The target is a hemerythrin-like domain-containing protein from the Telluria group.

Target sequence: METRKRHAALFDALTRLTHVPDAHVAKGLLELTEAIEFEFRLADERMEAAGCPGLHAQREWRARMLGALHRAAPSATSGNMRDIRHMVAMLPYWLYDHFSTIEAVLPANHPACPATVWH

Starting nanobody, numbered sequentially along the chain: QVQLQESGGGLVQPGGSLRLSCTASESILSLATVGWYRQISGKERELVARIIILLDITDYSDSVKGRFTITRDNTKNTVYLQMNSLKRGDTAVYYCNARKPYNGGLVDIWGQGTQVTVSS

Co-folded model of the target and the binder:
């Protein structure tokens, strides 16, 4: 419940970042990276406490994602802004997919219905 | 609207290698993720390998890490799965998957699957 509200706020902020002027993108991305890192730490703690299989791979993925974000923020210049904008536009989808995967494994043993959306 | 076509499956002996291909009908740079899942008979479909093309970030299940490698060729809109040191337990139908932004959310796109059989 609390996690769902924090994620909603995070995704709203990511959406707003897509509309800020170029001069503010690097600062905005850095601030959101700090928020993303916080959420990643909470996810890691939840998975560890639950004994989830795949914790090591998830931590590695999250570390690589944070590394990519930290490299992008200071490199945001007029010469590479298009690539930064593309990454920022895709970021909510990568994070949504990641967090949805965590929710699918945390209640241990569950199966499920696949989180699949058809055309 | 996006279509995925897999190829490269077949029969191979233990210890052998195969390379699967998945070609998308549009640019793979527009997809959130592209990857491979497999379904071992009698089990649920499970992740094998996945890549974020734009960031070159890969993700592997523990059971294949070190043996399988996911790669891409952006000019051919194709993602590959190199499967080395194959074991009988790798026998499964392998499905290409992509997740695409659509109408503010994500949709899963699946290929039809390709059979990989590891048998002596």
């Amino acid at each position: 419940m609390e996690t769902r509200k924090r994620h909603a706020a995070l995704f709203d902020a990511l959406t707003r970042l897509t509309h800020v002027p170029d001069a503010h993108v690097a600062k905005g991305l850095l601030e959101l990276t700090e928020a993303i890192e916080f959420e990643f730490r909470l996810a890691d703690e939840r998975m560890e406490a639950a004994g989830c299989p795949g914790l090591h791979a998830q931590r590695e993925w999250r570390a690589r994602m944070l590394g990519a974000l930290h490299r992008a923020a200071p490199s945001a210049t007029s010469g590479n802004m298009r690539d930064i904008r593309h990454m920022v536009a895709m970021l909510p989808y990568w994070l949504y997919d990641h967090f949805s995967t965590i929710e699918a494994v945390l209640p241990a043993n569950h199966p499920a219905c696949p989180a699949t959306v058809w055309h | 609207q996006v279509q995925l076509q897999e190829s490269g499956g077949g029969l191979v002996q233990p210890g052998g290698s195969l390379r699967l291909s998945c070609t998308a009908s549009e640019s793979i740079l527009s997809l959130a993720t592209v990857g491979w899942y497999r379904q071992i008979s009698g089990k649920e479909r499970e992740l094998v390998a996945r890549i974020i093309i734009l960031l070159d970030i890969t993700d592997y299940s523990d059971s294949v890490k070190g043996r399988f490698t996911i790669t891409r060729d952006n000019t051919k809109n194709t993602v590959y799965l190199q499967m080395n040191s194959l074991k009988r337990g790798d026998t499964a139908v392998y499905y290409c998957n992509a997740r695409k932004p659509y109408n503010g959310g994500l949709v899963d796109i699946w290929g039809q699957g390709t059979q990989v059989t590891v048998s002596s």

All structures and binding outcomes described here were computed rather than measured.

## Step 1: P101I

P101, in the nanobody's CDR3, rested against target M90 and Y93. By the model's reckoning, the P101I variant was a far weaker binder than the starting design. It could not be placed reliably on the target, leaving no new contacts to interpret. Proline restricts the backbone, so the loop may have needed that stiffness or the ring's compact shape.

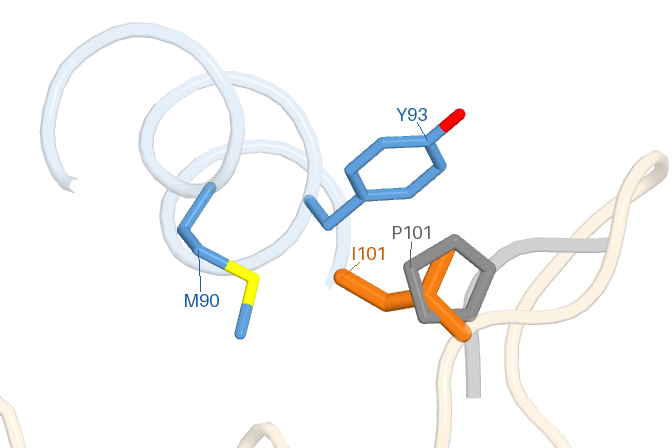
P101I beside target M90 and Y93, with the old side chain in gray, the new one in orange and target residues in blue. Here and below, any dashes link polar atoms that lie close in one sampled model; the description keeps to bonds found in a majority of the models.

## Step 2: A32L

A32, in CDR1, made a hydrogen bond through its backbone to target W94. The predicted outcome of A32L for engagement of the target was a large loss, again without a trustworthy binding mode. A backbone bond draws the chain close to its partner, and there was probably too little room for leucine.

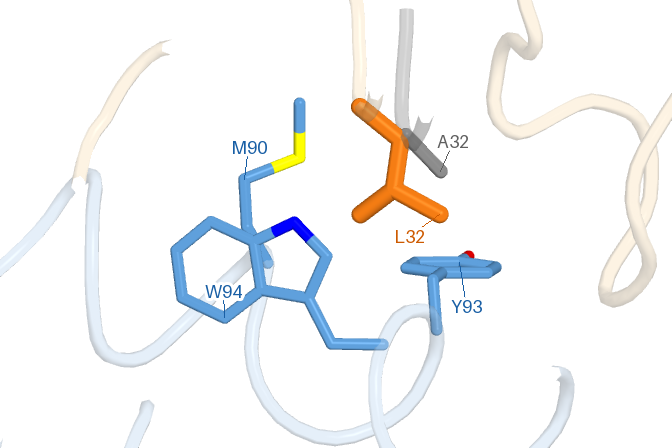
A32L with target M90, Y93 and W94.

## Step 3: I57F

I57, in CDR2, lay against W61, R64 and M65 on a target helix. As a result of I57F, predicted affinity fell sharply, and the starting design remained the best so far. The model settled on no convincing complex. Phenylalanine is also hydrophobic, so its larger, flatter shape was the likelier problem.

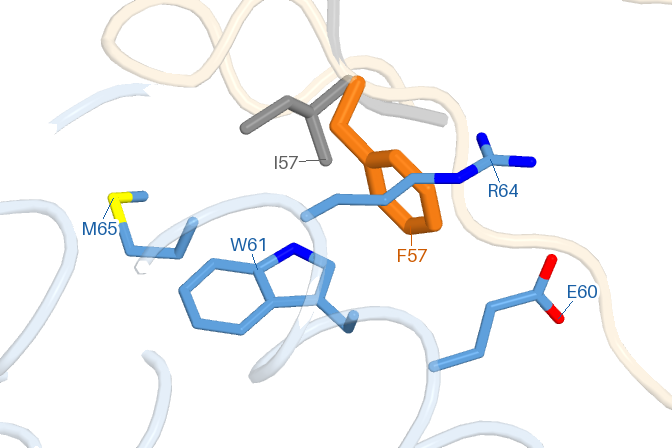
I57F laid onto the earlier design's pose, with target E60, W61, R64 and M65.

## Step 4: I52T

I52, also in CDR2, contacted two target tryptophans, W61 and W94. The model judged the I52T variant a stronger binder than the starting design, and the mutation was carried forward.

T52 kept the contact with W94 and formed a hydrogen bond to W61, while the nanobody's D59 lost its packing against W61. Threonine is branched at the beta carbon like isoleucine, but is smaller and carries a hydroxyl. It probably preserved enough of the fit while answering the polar side of tryptophan, whose ring NH can donate a hydrogen bond.

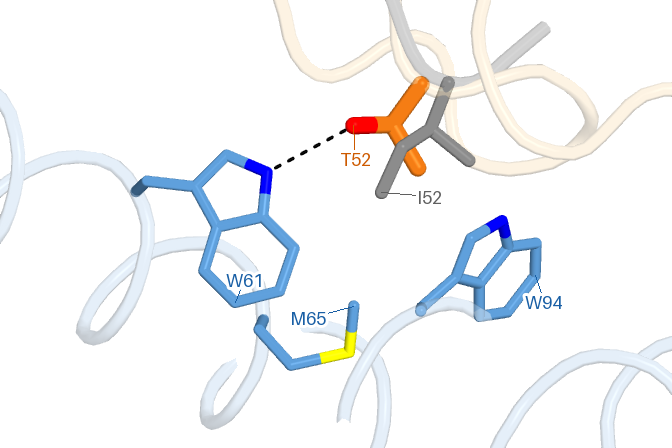
I52T with target W61, M65 and W94.

## Step 5: I57F

I57F was next made in the T52 background, where I57 still touched target W61, R64 and M65. The computed outcome was a large loss against the best design so far.

This time there was a complex to inspect, and F57 touched the same three residues. The nanobody's D59 gained a salt bridge to target R64 and its L106 reached target Y96, but its L55 lost target A68. The ring may have displaced the neighboring part of CDR2, at a cost the added contacts did not repay.

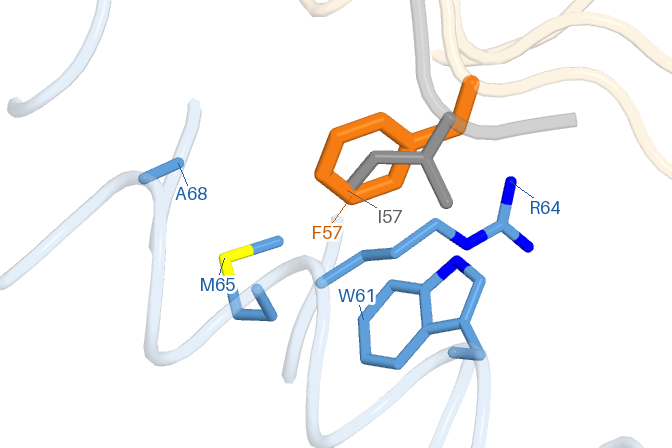
I57F with target W61, R64, M65 and A68.

## Step 6: L55I

L55, in CDR2, nestled among target M65, A68, M87 and W94. With L55I, predicted affinity decreased, and leucine stayed. I55 retained three of those partners but missed M87. Isoleucine has the same volume as leucine but branches nearer the backbone, which probably limited its reach across this hydrophobic patch.

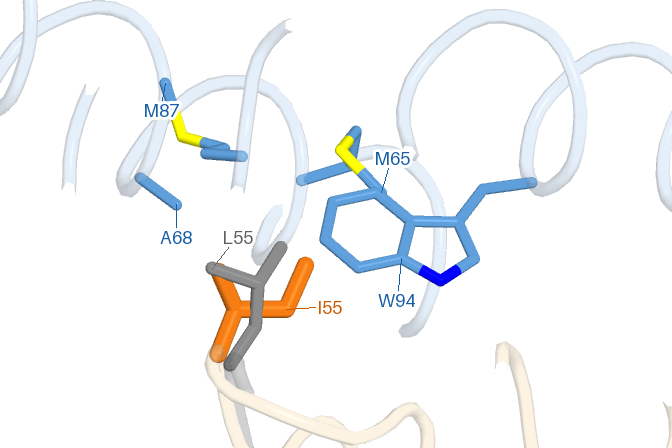
L55I with target M65, A68, M87 and W94.

## Step 7: L54I

The neighboring L54 leaned on target H86, M87 and W94. The L54I variant came out as a far weaker predicted binder than the best design so far. I54 held on to H86 and W94 but traded M87 for M90. Since the side chain was still hydrophobic, the likely fault was the beta branch, which could have redirected it or strained the loop.

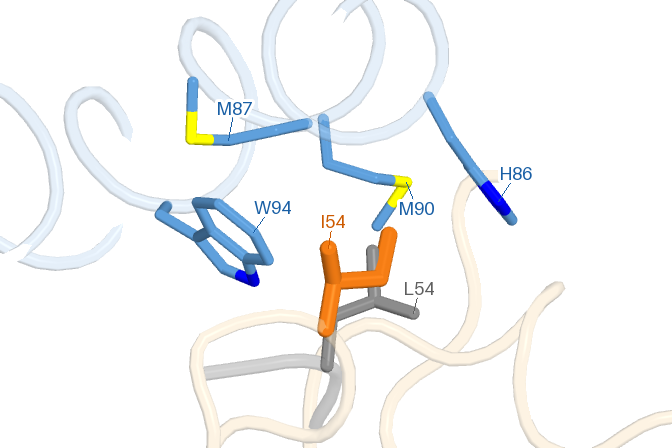
L54I with target H86, M87, M90 and W94.

## Step 8: D59E

D59, in CDR2, only grazed target A57 and W61 in the T52 design. The predicted outcome of D59E was an improvement, making I52T + D59E the best design so far.

E59 lay against W61, restoring a contact lost in step 4, and the nanobody's R50 recovered the salt bridge to target D97 that it had made in the starting design. The charge was unchanged, so the benefit probably came from glutamate's extra methylene reaching the tryptophan, perhaps helped by that salt bridge.

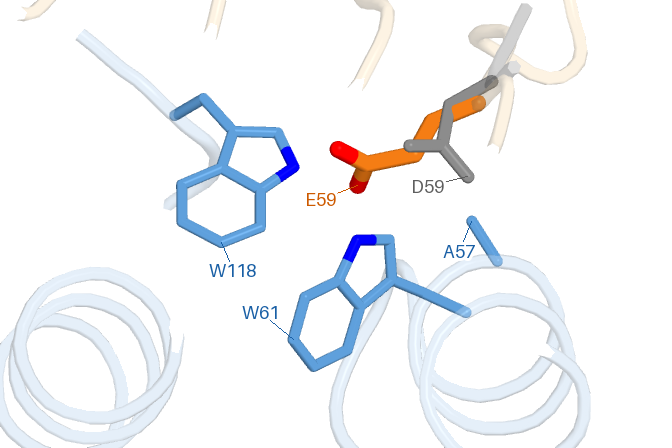
D59E with target A57, W61 and W118.

## Step 9: A32G

A32G removed the methyl group from the CDR1 residue whose backbone bonded to target W94. As a result, computed affinity dropped steeply. G32 still made the hydrogen bond, so the contacts did not explain the loss. Glycine may have loosened the backbone or left a small void, which, with the leucine result, suggested a narrow tolerance for size.

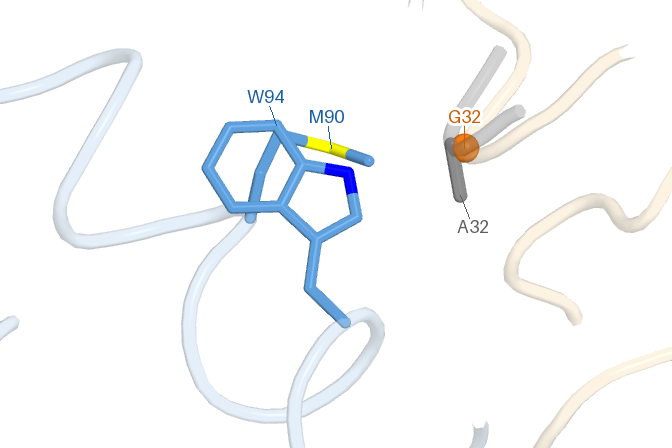
A32G with target M90 and W94.

## Step 10: L54Q

L54Q put a polar side chain where leucine touched target H86, M87 and W94. By the model's reckoning, this variant was a stronger binder than the best design so far, and it was carried forward as I52T + L54Q + D59E.

Q54 kept all three contacts and added a hydrogen bond to the backbone of target D83. Like leucine, and unlike isoleucine, glutamine has no beta branch, so it could probably follow the same path while offering an amide at its tip. The predicted gain came despite the loss of a salt bridge between framework K65 and target E60.

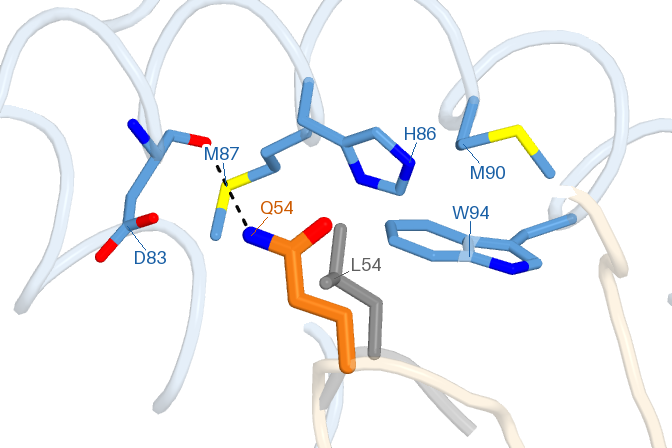
L54Q with target D83, H86, M87, M90 and W94.

## Step 11: Y102R

Y102, in CDR3, had no persistent contact with the target. The modelled outcome of Y102R was essentially no change, and tyrosine was retained. R102 found no steady partner either, which probably explained why such different chemistry mattered so little.

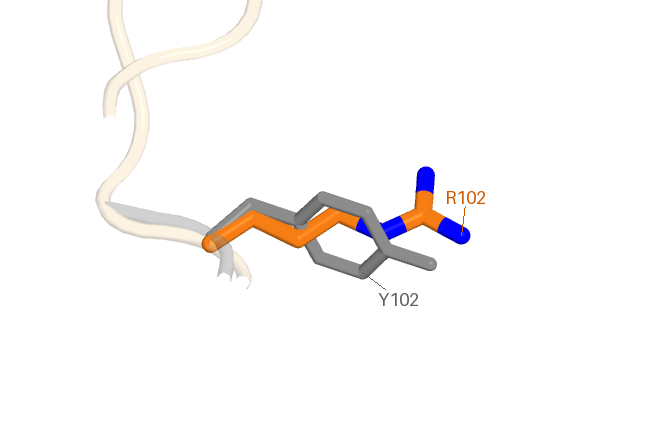
Y102R, with no target residue close enough to be drawn.

## Step 12: G105Q

G105, further along CDR3, just brushed target Y93. Following G105Q, predicted affinity decreased. Q105 made no more of Y93 than glycine had, and the salt bridge from framework K65 to target E60 returned, so the contacts gave no clear cause. The loop may have relied on a backbone conformation that comes more easily to glycine.

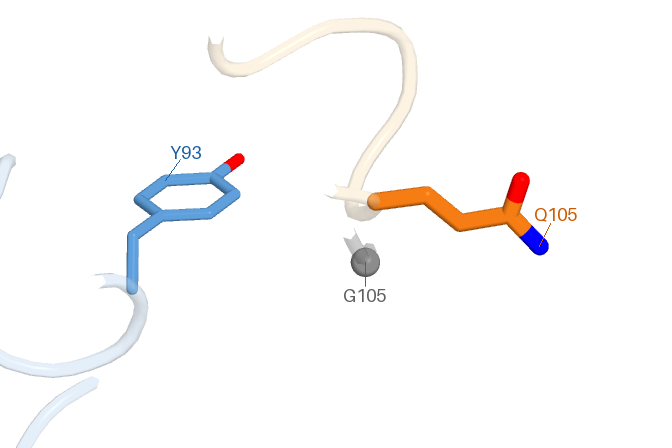
G105Q with target Y93.

## Step 13: L106E

L106, in CDR3, sat against target Y93, Y96 and D97. The model made the L106E variant a much weaker binder than the best design so far.

E106 stayed on Y93 but lost Y96 and brought a negative charge close to D97. The nanobody's R50 also lost its salt bridge to D97, although framework K65 regained target E60. Charge repulsion and the loss of hydrophobic cover for the tyrosines probably both contributed.

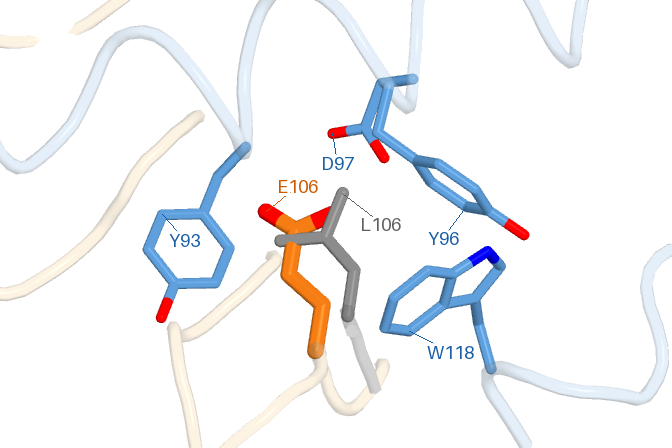
L106E with target Y93, Y96, D97 and W118.

## Step 14: A32S

A32S added a hydroxyl to the alanine that bonded through its backbone to target W94. The predicted outcome was a large loss. S32 lacked that hydrogen bond and only skimmed target M90 and W94. Taken with leucine and glycine, this suggested a tight, nonpolar site suited to a single methyl group.

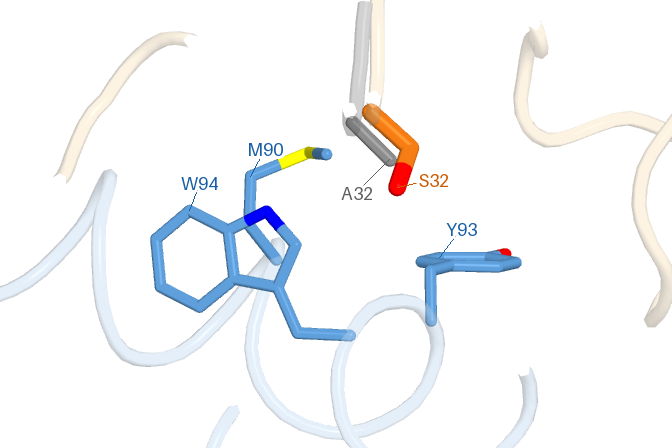
A32S with target M90, Y93 and W94.

## Step 15: I57Q

I57Q replaced the isoleucine lying against target W61, R64 and M65 with a flexible, polar residue. As a result, predicted affinity fell heavily, and no dependable complex emerged. With phenylalanine also disfavored, the site seemed to need both the hydrophobicity and the compact shape of isoleucine.

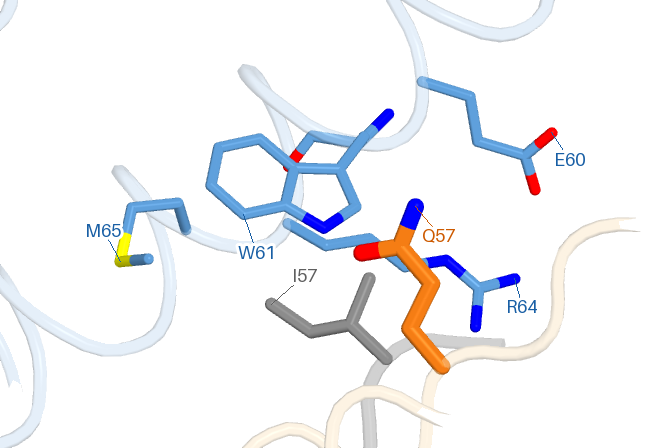
I57Q with target E60, W61, R64 and M65.

## Step 16: L55I

L55I was made again, now alongside Q54 and E59, with L55 still touching target M65, A68, M87 and W94. By the model's reckoning, the variant was about as good a binder as the best design so far, and leucine was kept.

I55 again missed M87, while framework K65 regained its salt bridge to target E60. That bridge or the changed neighbors may have offset the cost seen in step 6. Isoleucine offered no predicted advantage in either background.

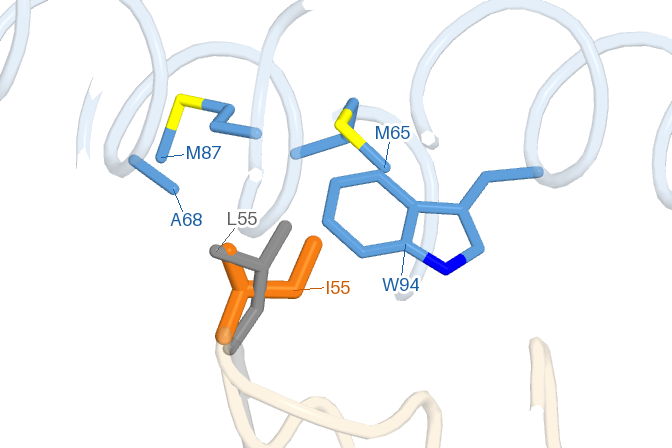
L55I with target M65, A68, M87 and W94.

## What the predictions favor

The best design overall was I52T + L54Q + D59E, predicted to bind far better than the starting nanobody, with a confidently modelled interface.

Final sequence: QVQLQESGGGLVQPGGSLRLSCTASESILSLATVGWYRQISGKERELVARITIQLDITEYSDSVKGRFTITRDNTKNTVYLQMNSLKRGDTAVYYCNARKPYNGGLVDIWGQGTQVTVSS

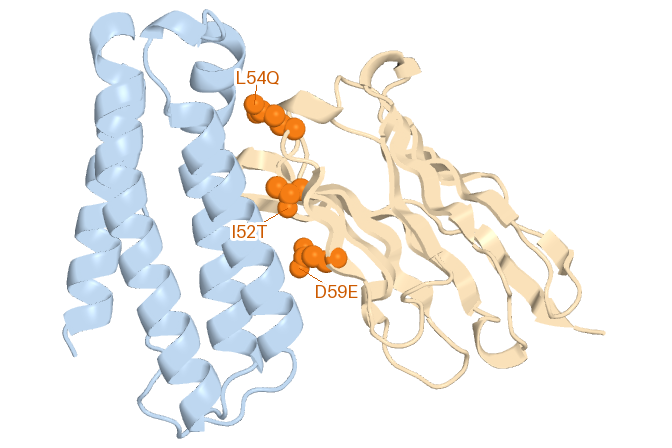
The final complex, with the target in pale blue, the nanobody in pale orange and the side chains that differ from the start as orange spheres.

The target offered a largely helical surface of aromatic residues and methionines, centered on W61, M65, M87 and W94, and the nanobody's CDR2 covered much of it. The predictions favored compact hydrophobic side chains at binder positions 55 and 57, with isoleucine preferred at 57 and leucine at least as good as isoleucine at 55. Around them, polar residues helped where they kept or added packing: T52 bonded to target W61, Q54 reached the backbone of target D83, and E59 was long enough to lie against W61. The backbone of D56 and residue T58 added hydrogen bonds to target R64.

In CDR1, the backbones of L29 and A32 bonded to target H86 and W94, respectively, and alanine was favored at 32 over every replacement tried. In CDR3, the predictions favored P101 against target M90 and Y93, glycine at 105, and a hydrophobic L106 against target Y93 and Y96. Target D97 was met by positive charge from the binder's R50 and R99, while binder position 102 appeared to matter little.

The changes to avoid, on these predictions, were a bulky ring or polar side chain at binder position 57, a beta branch at 54, a larger, smaller or more polar residue at 32, isoleucine for the proline at 101, and an acidic residue at 106 beside target D97.